Client: The target is prefoldin subunit 1 from Lipomycetaceae: MSIPPEALQKVLQEIEMRVMQAQLELTSVRQQMAQKQRDIRLTDLTMKELKDIPPSVGVWEGVGKMFLNVPITAHIARLEKEKSETEDQLAALTKKLNYLETTYKNAKRNIDDILGRSQ
The starting binder is a nanobody, numbered sequentially along its chain: QVQLQESGGGLVQAGGSLRLSCAASGQTSSIVLTGWFRQAPGKEREFVALIIRSGGVTYYADSVQGRFTISRDNAETTVYLQMNSLKPEDTAVYYCAARSRGVSLYYSSADYWGQGTQVTVSS

A model of the two together, with the target as the first chain:
């Protein structure tokens, strides 16, 4: 005797919603990761360019809506801190990506199992 | 094959609690989902709750949502139905059912049923 198909239709609908939601979240996370990776690359290039400037020369930084003349060493230190914070955010996004990919794969497998399909 | 045996049924007063167990034996590694169904006298068998092996995802009928909880043990051979805030309309024979995996070209999925356990909720 089989399990009534109508009893499983509601479950399938809920899993399909979870799959769609996971797909949307995956797209968003991947876009955010690409942005963070580009920010890191830009910061690295900026710091590389600053190494060629004499240490006594200041540069102008935006502080809120104002600009201040600061030593190059302080500017590089700030950029290093910003890079480190961005790397932490990227690591968190990587963990979220792995979780979402696993959730998506499991949800797709659950659909196959409910429908009685081979894998 | 797979054999299912329910236990834990009985008589309980309205507002009480009861925990049903569904013990699976045989080729239990092939089970991909386990569920609970119930049949009151003169009515058709209706869905109560389902747990999927992968991820432990659960689903419930609207009539039991928030009152019943389906779970399984660490060995994944026993599935439980914790029934709280029981009502006289929960009176029924409760059946455990399981679906085994369909395996490629050589094996199709199959469904298995237990013998049922009586739950009676008095007012």
């Amino acid at each position: 005797m089989s399990i009534p198909p109508e009893a499983l239709q509601k479950v399938l609908q809920e899993i399909e919603m979870r799959v769609m939601q996971a797909q949307l979240e995956l797209t968003s996370v991947r876009q955010q990761m690409a942005q963070k990776q580009r920010d890191i690359r830009l910061t690295d290039l900026t710091m590389k360019e600053l190494k060629d400037i004499p240490p006594s020369v200041g540069v102008w930084e935006g502080v809120g809506k104002m600009f201040l003349n600061v030593p190059i060493t302080a500017h590089i230190a700030r950029l290093e801190k910003e890079k480190s914070e961005t790397e932490d955010q990227l690591a968190a996004l990587t963990k979220k990506l792995n979780y979402l990919e696993t959730t998506y794969k499991n949800a797709k497998r659950n659909i196959d199992d409910i429908l009685g399909r081979s894998q | 094959q797979v054999q299912l045996q329910e236990s834990g049924g009985g008589l309980v007063q309205a507002g009480g609690s009861l925990r049903l167990s569904c013990a699976a034996s045989g080729q239990t590694s092939s089970i991909v989902l386990t569920g609970w169904f119930r049949q009151a006298p003169g009515k058709e068998r209706e869905f109560v709750a389902l747990i999927i092996r992968s991820g432990g995802v659960t689903y419930y009928a609207d009539s039991v949502q928030g009152r019943f909880t389906i779970s399984r043990d660490n060995a994944e051979t026993t599935v439980y139905l914790q029934m709280n805030s029981l009502k006289p309309e929960d009176t029924a024979v409760y059946y455990c059912a399981a679906r085994s995996r369909g395996v490629s070209l050589y094996y199709s999925s199959a469904d298995y049923w237990g013998q049922g356990t009586q739950v009676t909720v008095s007012s």
Every statement here about structure or binding comes from computational prediction, not from measurement.
The first variant is D111Q, in CDR3. In the starting design, D111 sits against the target's S2 and I3, and its side chain hydrogen-bonds to the backbone of I3. How does the variant fare compared with the running best, which is still the starting design?

Consultant: It is predicted to fare worse, so the starting design stands. The model doesn't settle on a placement for Q111, so there are no new contacts to read. Glutamine is longer than aspartate and carries no charge, and the likely cost is the bond to I3.

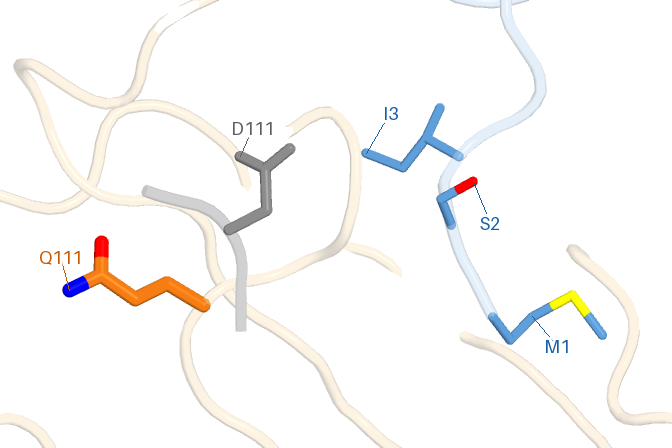
Close-up of D111Q, with the old side chain gray, the new one orange and the target's M1, S2 and I3 blue. The close-ups each come from a single predicted structure, whose polar contacts are dashed; the text follows the consensus of the predictions, so the two can differ.

Client: Next is I52F, in CDR2. I52 rests against the target's N110 and I114. If the variant were made, would it lose grip on the target?

Consultant: No, its grip is predicted to tighten, and by a large margin. I52F becomes the running best. F52 keeps N110 and I114 and adds V11 and I15. Elsewhere, the binder's R45 gains contact with M1, while F37 loses A7. The larger aromatic ring probably covers more of this greasy patch.

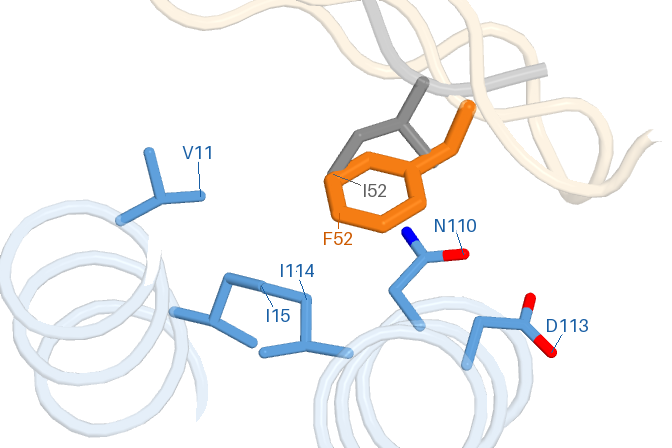
Close-up of I52F beside the target's V11, I15, N110, D113 and I114.

Client: On that background comes S54R, also in CDR2. S54 touches the target's R109. True or false: S54R makes the binder a weaker binder of the target?

Consultant: False; its predicted binding barely shifts, and the running best keeps S54. R54 touches N106 as well as R109, but R45 loses its contact with M1. The longer side chain gains surface, yet it brings one positive charge near another, on R109, which may cancel the benefit.

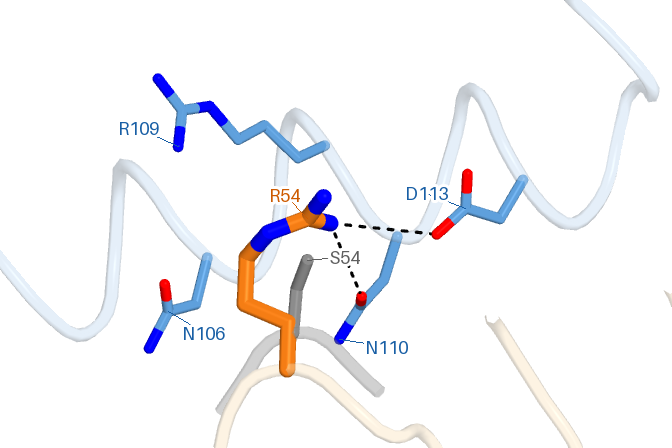
Close-up of S54R beside the target's N106, R109, N110 and D113.

Client: Now D111Q on the background that carries F52. D111 still touches the target's S2 and I3 and bonds to I3's backbone. Is predicted binding diminished in this variant?

Consultant: Yes, it is expected to be strongly diminished, so D111 stays. No reliable placement emerges for Q111. The stronger contacts of F52 evidently don't make up for the change, and losing aspartate's charge remains the likely problem.

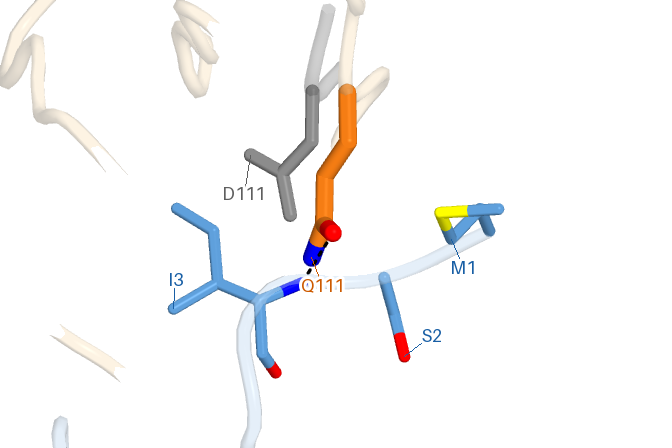
Close-up of D111Q on the F52 background, beside the target's M1, S2 and I3.

Client: The next variant is Y59E/G102I/D111L. Y59, in CDR2, lies along the target's V11, E14, I15 and R18. G102, in CDR3, has no steady contact, and D111 holds I3 as before. How does the variant fare against the running best?

Consultant: Far worse, by prediction, and none of the three mutations is carried forward. The model gives no trustworthy position for any of the new residues. E59 would put a negative charge near the target's E14, and L111 cannot make aspartate's hydrogen bond. Either could hurt, but the variant doesn't separate them.

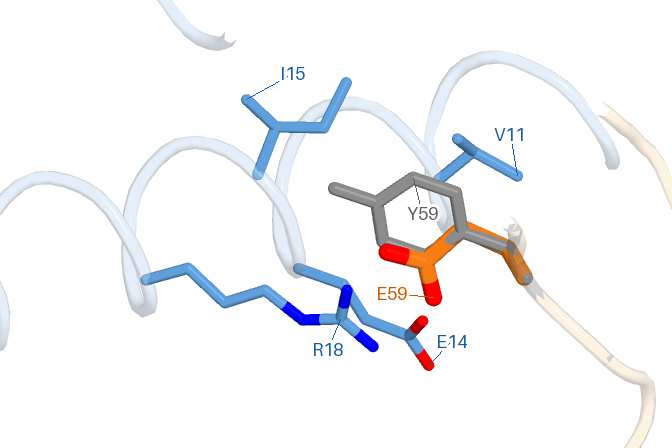
Close-up of Y59E, laid onto the earlier design's pose, beside the target's V11, E14, I15 and R18.

Client: Then F52T. F52 covers the target's V11, I15, N110 and I114. Would this variant lose its grip?

Consultant: Yes, its grip is predicted to loosen greatly, and F52 is kept. T52 hydrogen-bonds to N110 but touches nothing else. Nearby, F47 loses V11, S54 loses R109 and Y59 loses I15, while V57 gains R18 and Y59 gains K10. One polar bond probably can't replace the hydrophobic surface of phenylalanine.

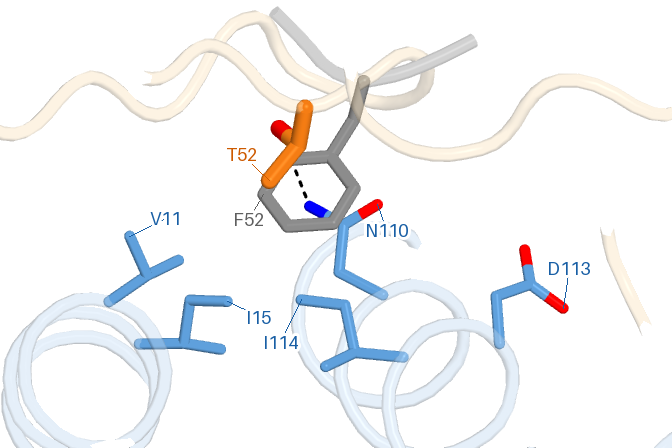
Close-up of F52T beside the target's V11, I15, N110, D113 and I114.

Client: Next, G55N/R101N/D111N. G55, in CDR2, only grazes the target's N106. R101, in CDR3, only grazes S118. D111 keeps its contacts with S2 and I3. True or false: these mutations make a weaker binder?

Consultant: True, much weaker by prediction, so all three are dropped. None of the asparagines can be placed with confidence. N111 is close in size to aspartate but uncharged, which fits the idea that the charge matters there. Still, three changes came together, so the blame can't be assigned.

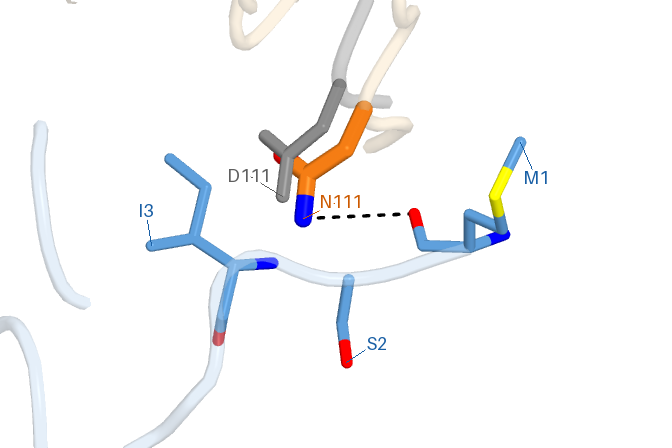
Close-up of D111N beside the target's M1, S2 and I3.

Client: The next variant is V57H, in CDR2. V57 makes only slight contact with the target's R18 and N110. Is predicted binding diminished?

Consultant: No; it is expected to be enhanced, and V57H joins F52 in the running best. H57 hydrogen-bonds to R18 and N110 and also rests against R18 and N106. Y59 gains a hydrogen bond to R18, while R45 loses M1. Histidine probably suits this spot because it offers both a ring and polar atoms to a polar stretch of the helices.

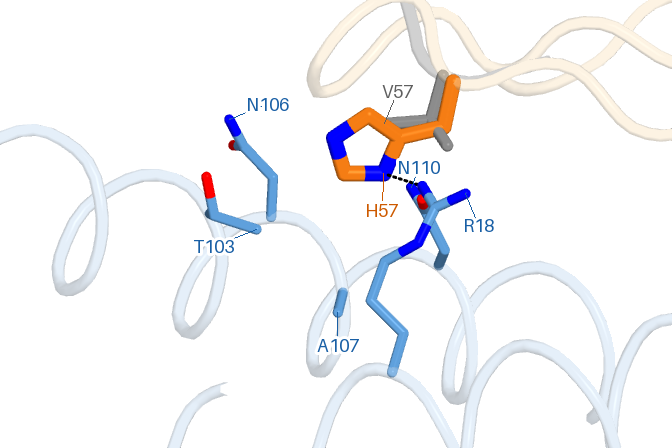
Close-up of V57H beside the target's R18, T103, N106, A107 and N110.

Client: On that background, L33H/S54H/Y59Q. L33, in CDR1, touches the target's D113. S54 touches R109, and its backbone hydrogen-bonds to N110. Y59 covers V11, E14, I15 and R18 and bonds to R18. How does this variant fare?

Consultant: Far worse, by prediction, and the running best is unchanged. No dependable pose shows where the new residues go. Q59 gives up an aromatic ring that spans four target residues, a plausible loss, but the other two mutations may share the blame.

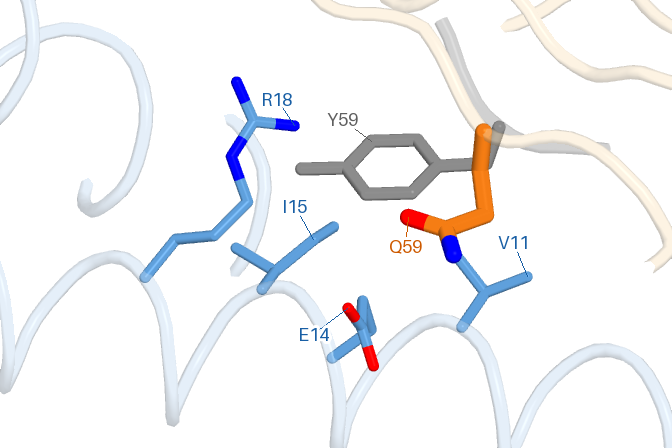
Close-up of Y59Q beside the target's V11, E14, I15 and R18.

Client: S104G is a smaller change, in CDR3, where S104 makes only a glancing contact with the target's S118. Would the grip loosen?

Consultant: No, its grip is predicted to stay about the same, and the running best keeps S104. G104 has no steady contact, and H57 loses its hydrogen bond to R18. The serine contributed little contact, so there was probably little to lose.

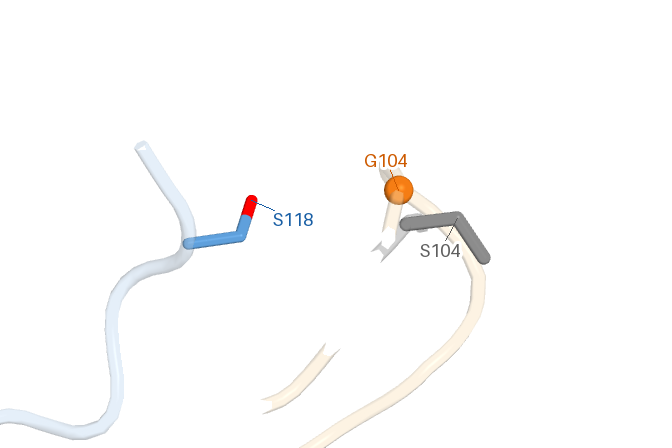
Close-up of S104G beside the target's S118.

Client: Now D111Q with both F52 and H57 present. D111 still touches the target's S2 and I3 and bonds to I3's backbone. True or false: the variant is a weaker binder?

Consultant: True, far weaker by prediction, so D111 remains. This time the model does place Q111, against L8, in a shifted pose. L33 gains I114, but A97 loses I3, and both H57 and Y59 lose their hydrogen bonds to R18. The swap probably costs the anchor at I3, and other contacts go with it.

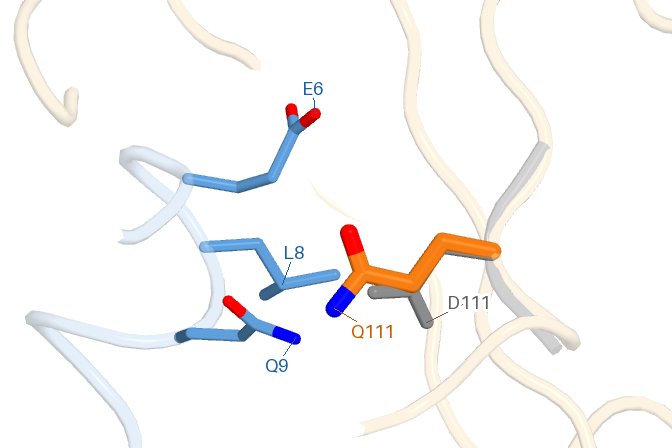
Close-up of D111Q, with the old binder laid onto the new pose, beside the target's E6, L8 and Q9.

Client: Next is F52T/H57V/R99N. F52 covers the target's V11, I15, N110, D113 and I114. H57 bonds to R18 and N110 and touches N106. R99, in CDR3, hydrogen-bonds through its side chain to the backbone of D113 and I114. Is predicted binding diminished?

Consultant: Yes, severely, and none of these mutations is kept. The binder adopts a different pose. T52 only skims V11, I15, N110 and I114, V57 sits against V11, E14 and I15, and N99 merely grazes I3. F52T was already costly alone. Shortening R99 probably removes its reach to the backbone, though its share of the loss is unknown.

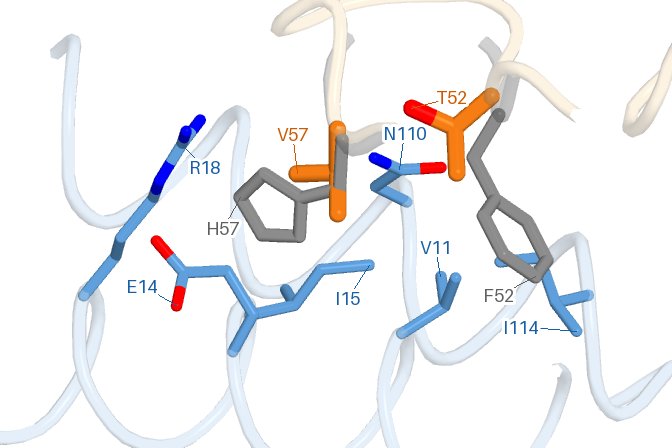
Close-up of H57V and F52T, with the old binder laid onto the new pose, beside the target's V11, E14, I15, R18, N110 and I114.

Client: Then L33Y, in CDR1, where L33 touches the target's D113. How does it fare against the running best?

Consultant: About equally, by prediction, so L33 stays. Y33 reaches I3, L8, D113 and I114, and F47 gains L8. In exchange, F37 loses P4, while L50 and F52 both lose V11. D62 also comes near E14, which has the same charge. The larger ring's gains are probably offset by these losses.

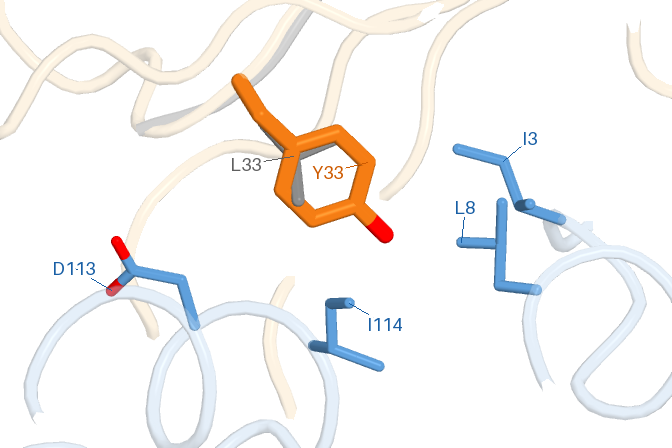
Close-up of L33Y beside the target's I3, L8, D113 and I114.

Client: The next variant is A97P/G102N/Y107S, all in CDR3. A97 touches the target's I3, G102 just brushes S118 and Q119, and Y107 has no steady contact. Would this variant lose grip?

Consultant: No, its grip is predicted to tighten, and all three mutations enter the running best. P97 still touches I3, N102 brushes G116, R117 and S118, and S107 brushes S2. Elsewhere, F37 gains A7, H57 gains A107 but loses its bond to R18, and the backbone of T58 now bonds to R18. These modest contact changes don't clearly explain the gain or show which mutation matters.

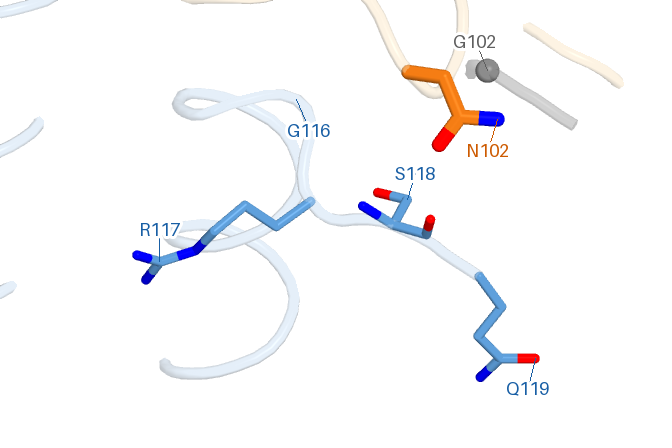
Close-up of G102N beside the target's G116, R117, S118 and Q119.

Client: Now D111Q on this newest background, where D111 still holds the target's S2 and I3. True or false: it makes a weaker binder?

Consultant: True, far weaker by prediction, and D111 is retained. Q111 touches L8 in a shifted pose. V32 and L33 gain I114 and F37 gains L8, but F37 loses I3 and P4, and F47 loses A7. Those new hydrophobic contacts apparently don't repay the lost bond to I3.

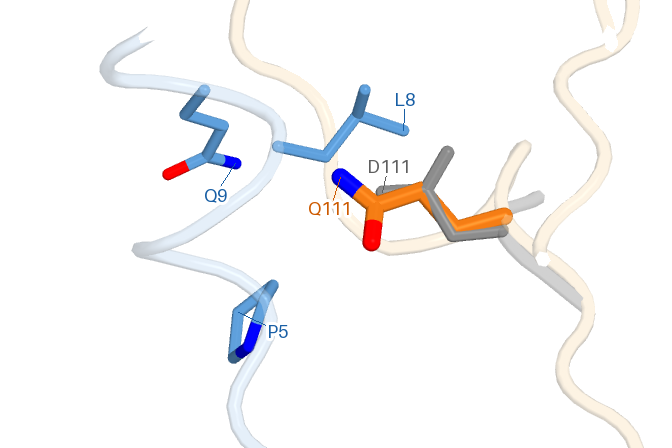
Close-up of D111Q, with the old binder laid onto the new pose, beside the target's P5, L8 and Q9.

Client: Which design is best overall?

Consultant: The one carrying I52F, V57H, A97P, G102N and Y107S. It is predicted to bind far better than the starting design, though its modelled interface earns only moderate confidence. Its sequence is: QVQLQESGGGLVQAGGSLRLSCAASGQTSSIVLTGWFRQAPGKEREFVALIFRSGGHTYYADSVQGRFTISRDNAETTVYLQMNSLKPEDTAVYYCPARSRNVSLYSSSADYWGQGTQVTVSS

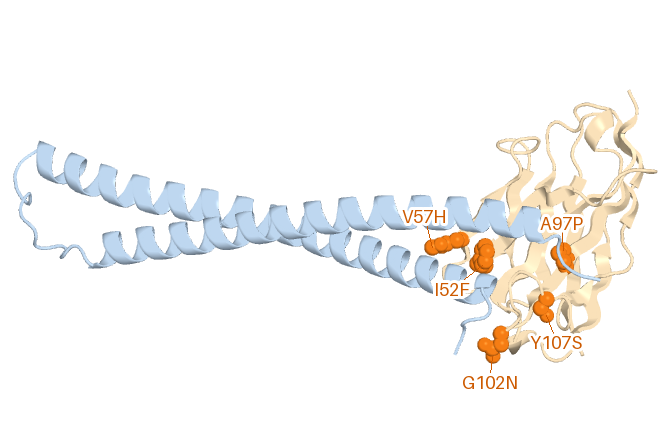
The whole final complex, with the target pale blue, the binder pale orange and the side chains that differ from the start shown as orange spheres.

Client: So what does this target want from a binder?

Consultant: The predictions favor a large aromatic side chain at position 52, against the target's V11, I15, N110 and I114. Phenylalanine beats isoleucine there, and threonine alone is costly. At 111 they favor aspartate, bonded to the backbone of I3. Glutamine does worse on every background tried, and leucine and asparagine appear only in failing combinations.

At 57, histidine is favored over valine, beside R18, N106 and N110. Tyrosine at 59 and arginine at 99 look worth keeping for their contacts, but their replacements were tried only alongside other mutations. Positions 33, 54 and 104 tolerate the single changes tried: tyrosine, arginine and glycine. The benefit of P97, N102 and S107 belongs to the set until each is tested alone.

The things to avoid are small polar residues at 52, the loss of aspartate at 111, and, more tentatively, a negative charge at 59 near the target's E14. The framework residues F37, F47 and W113 also touch the target's first helix or the segment leading into it, but no variant tests them.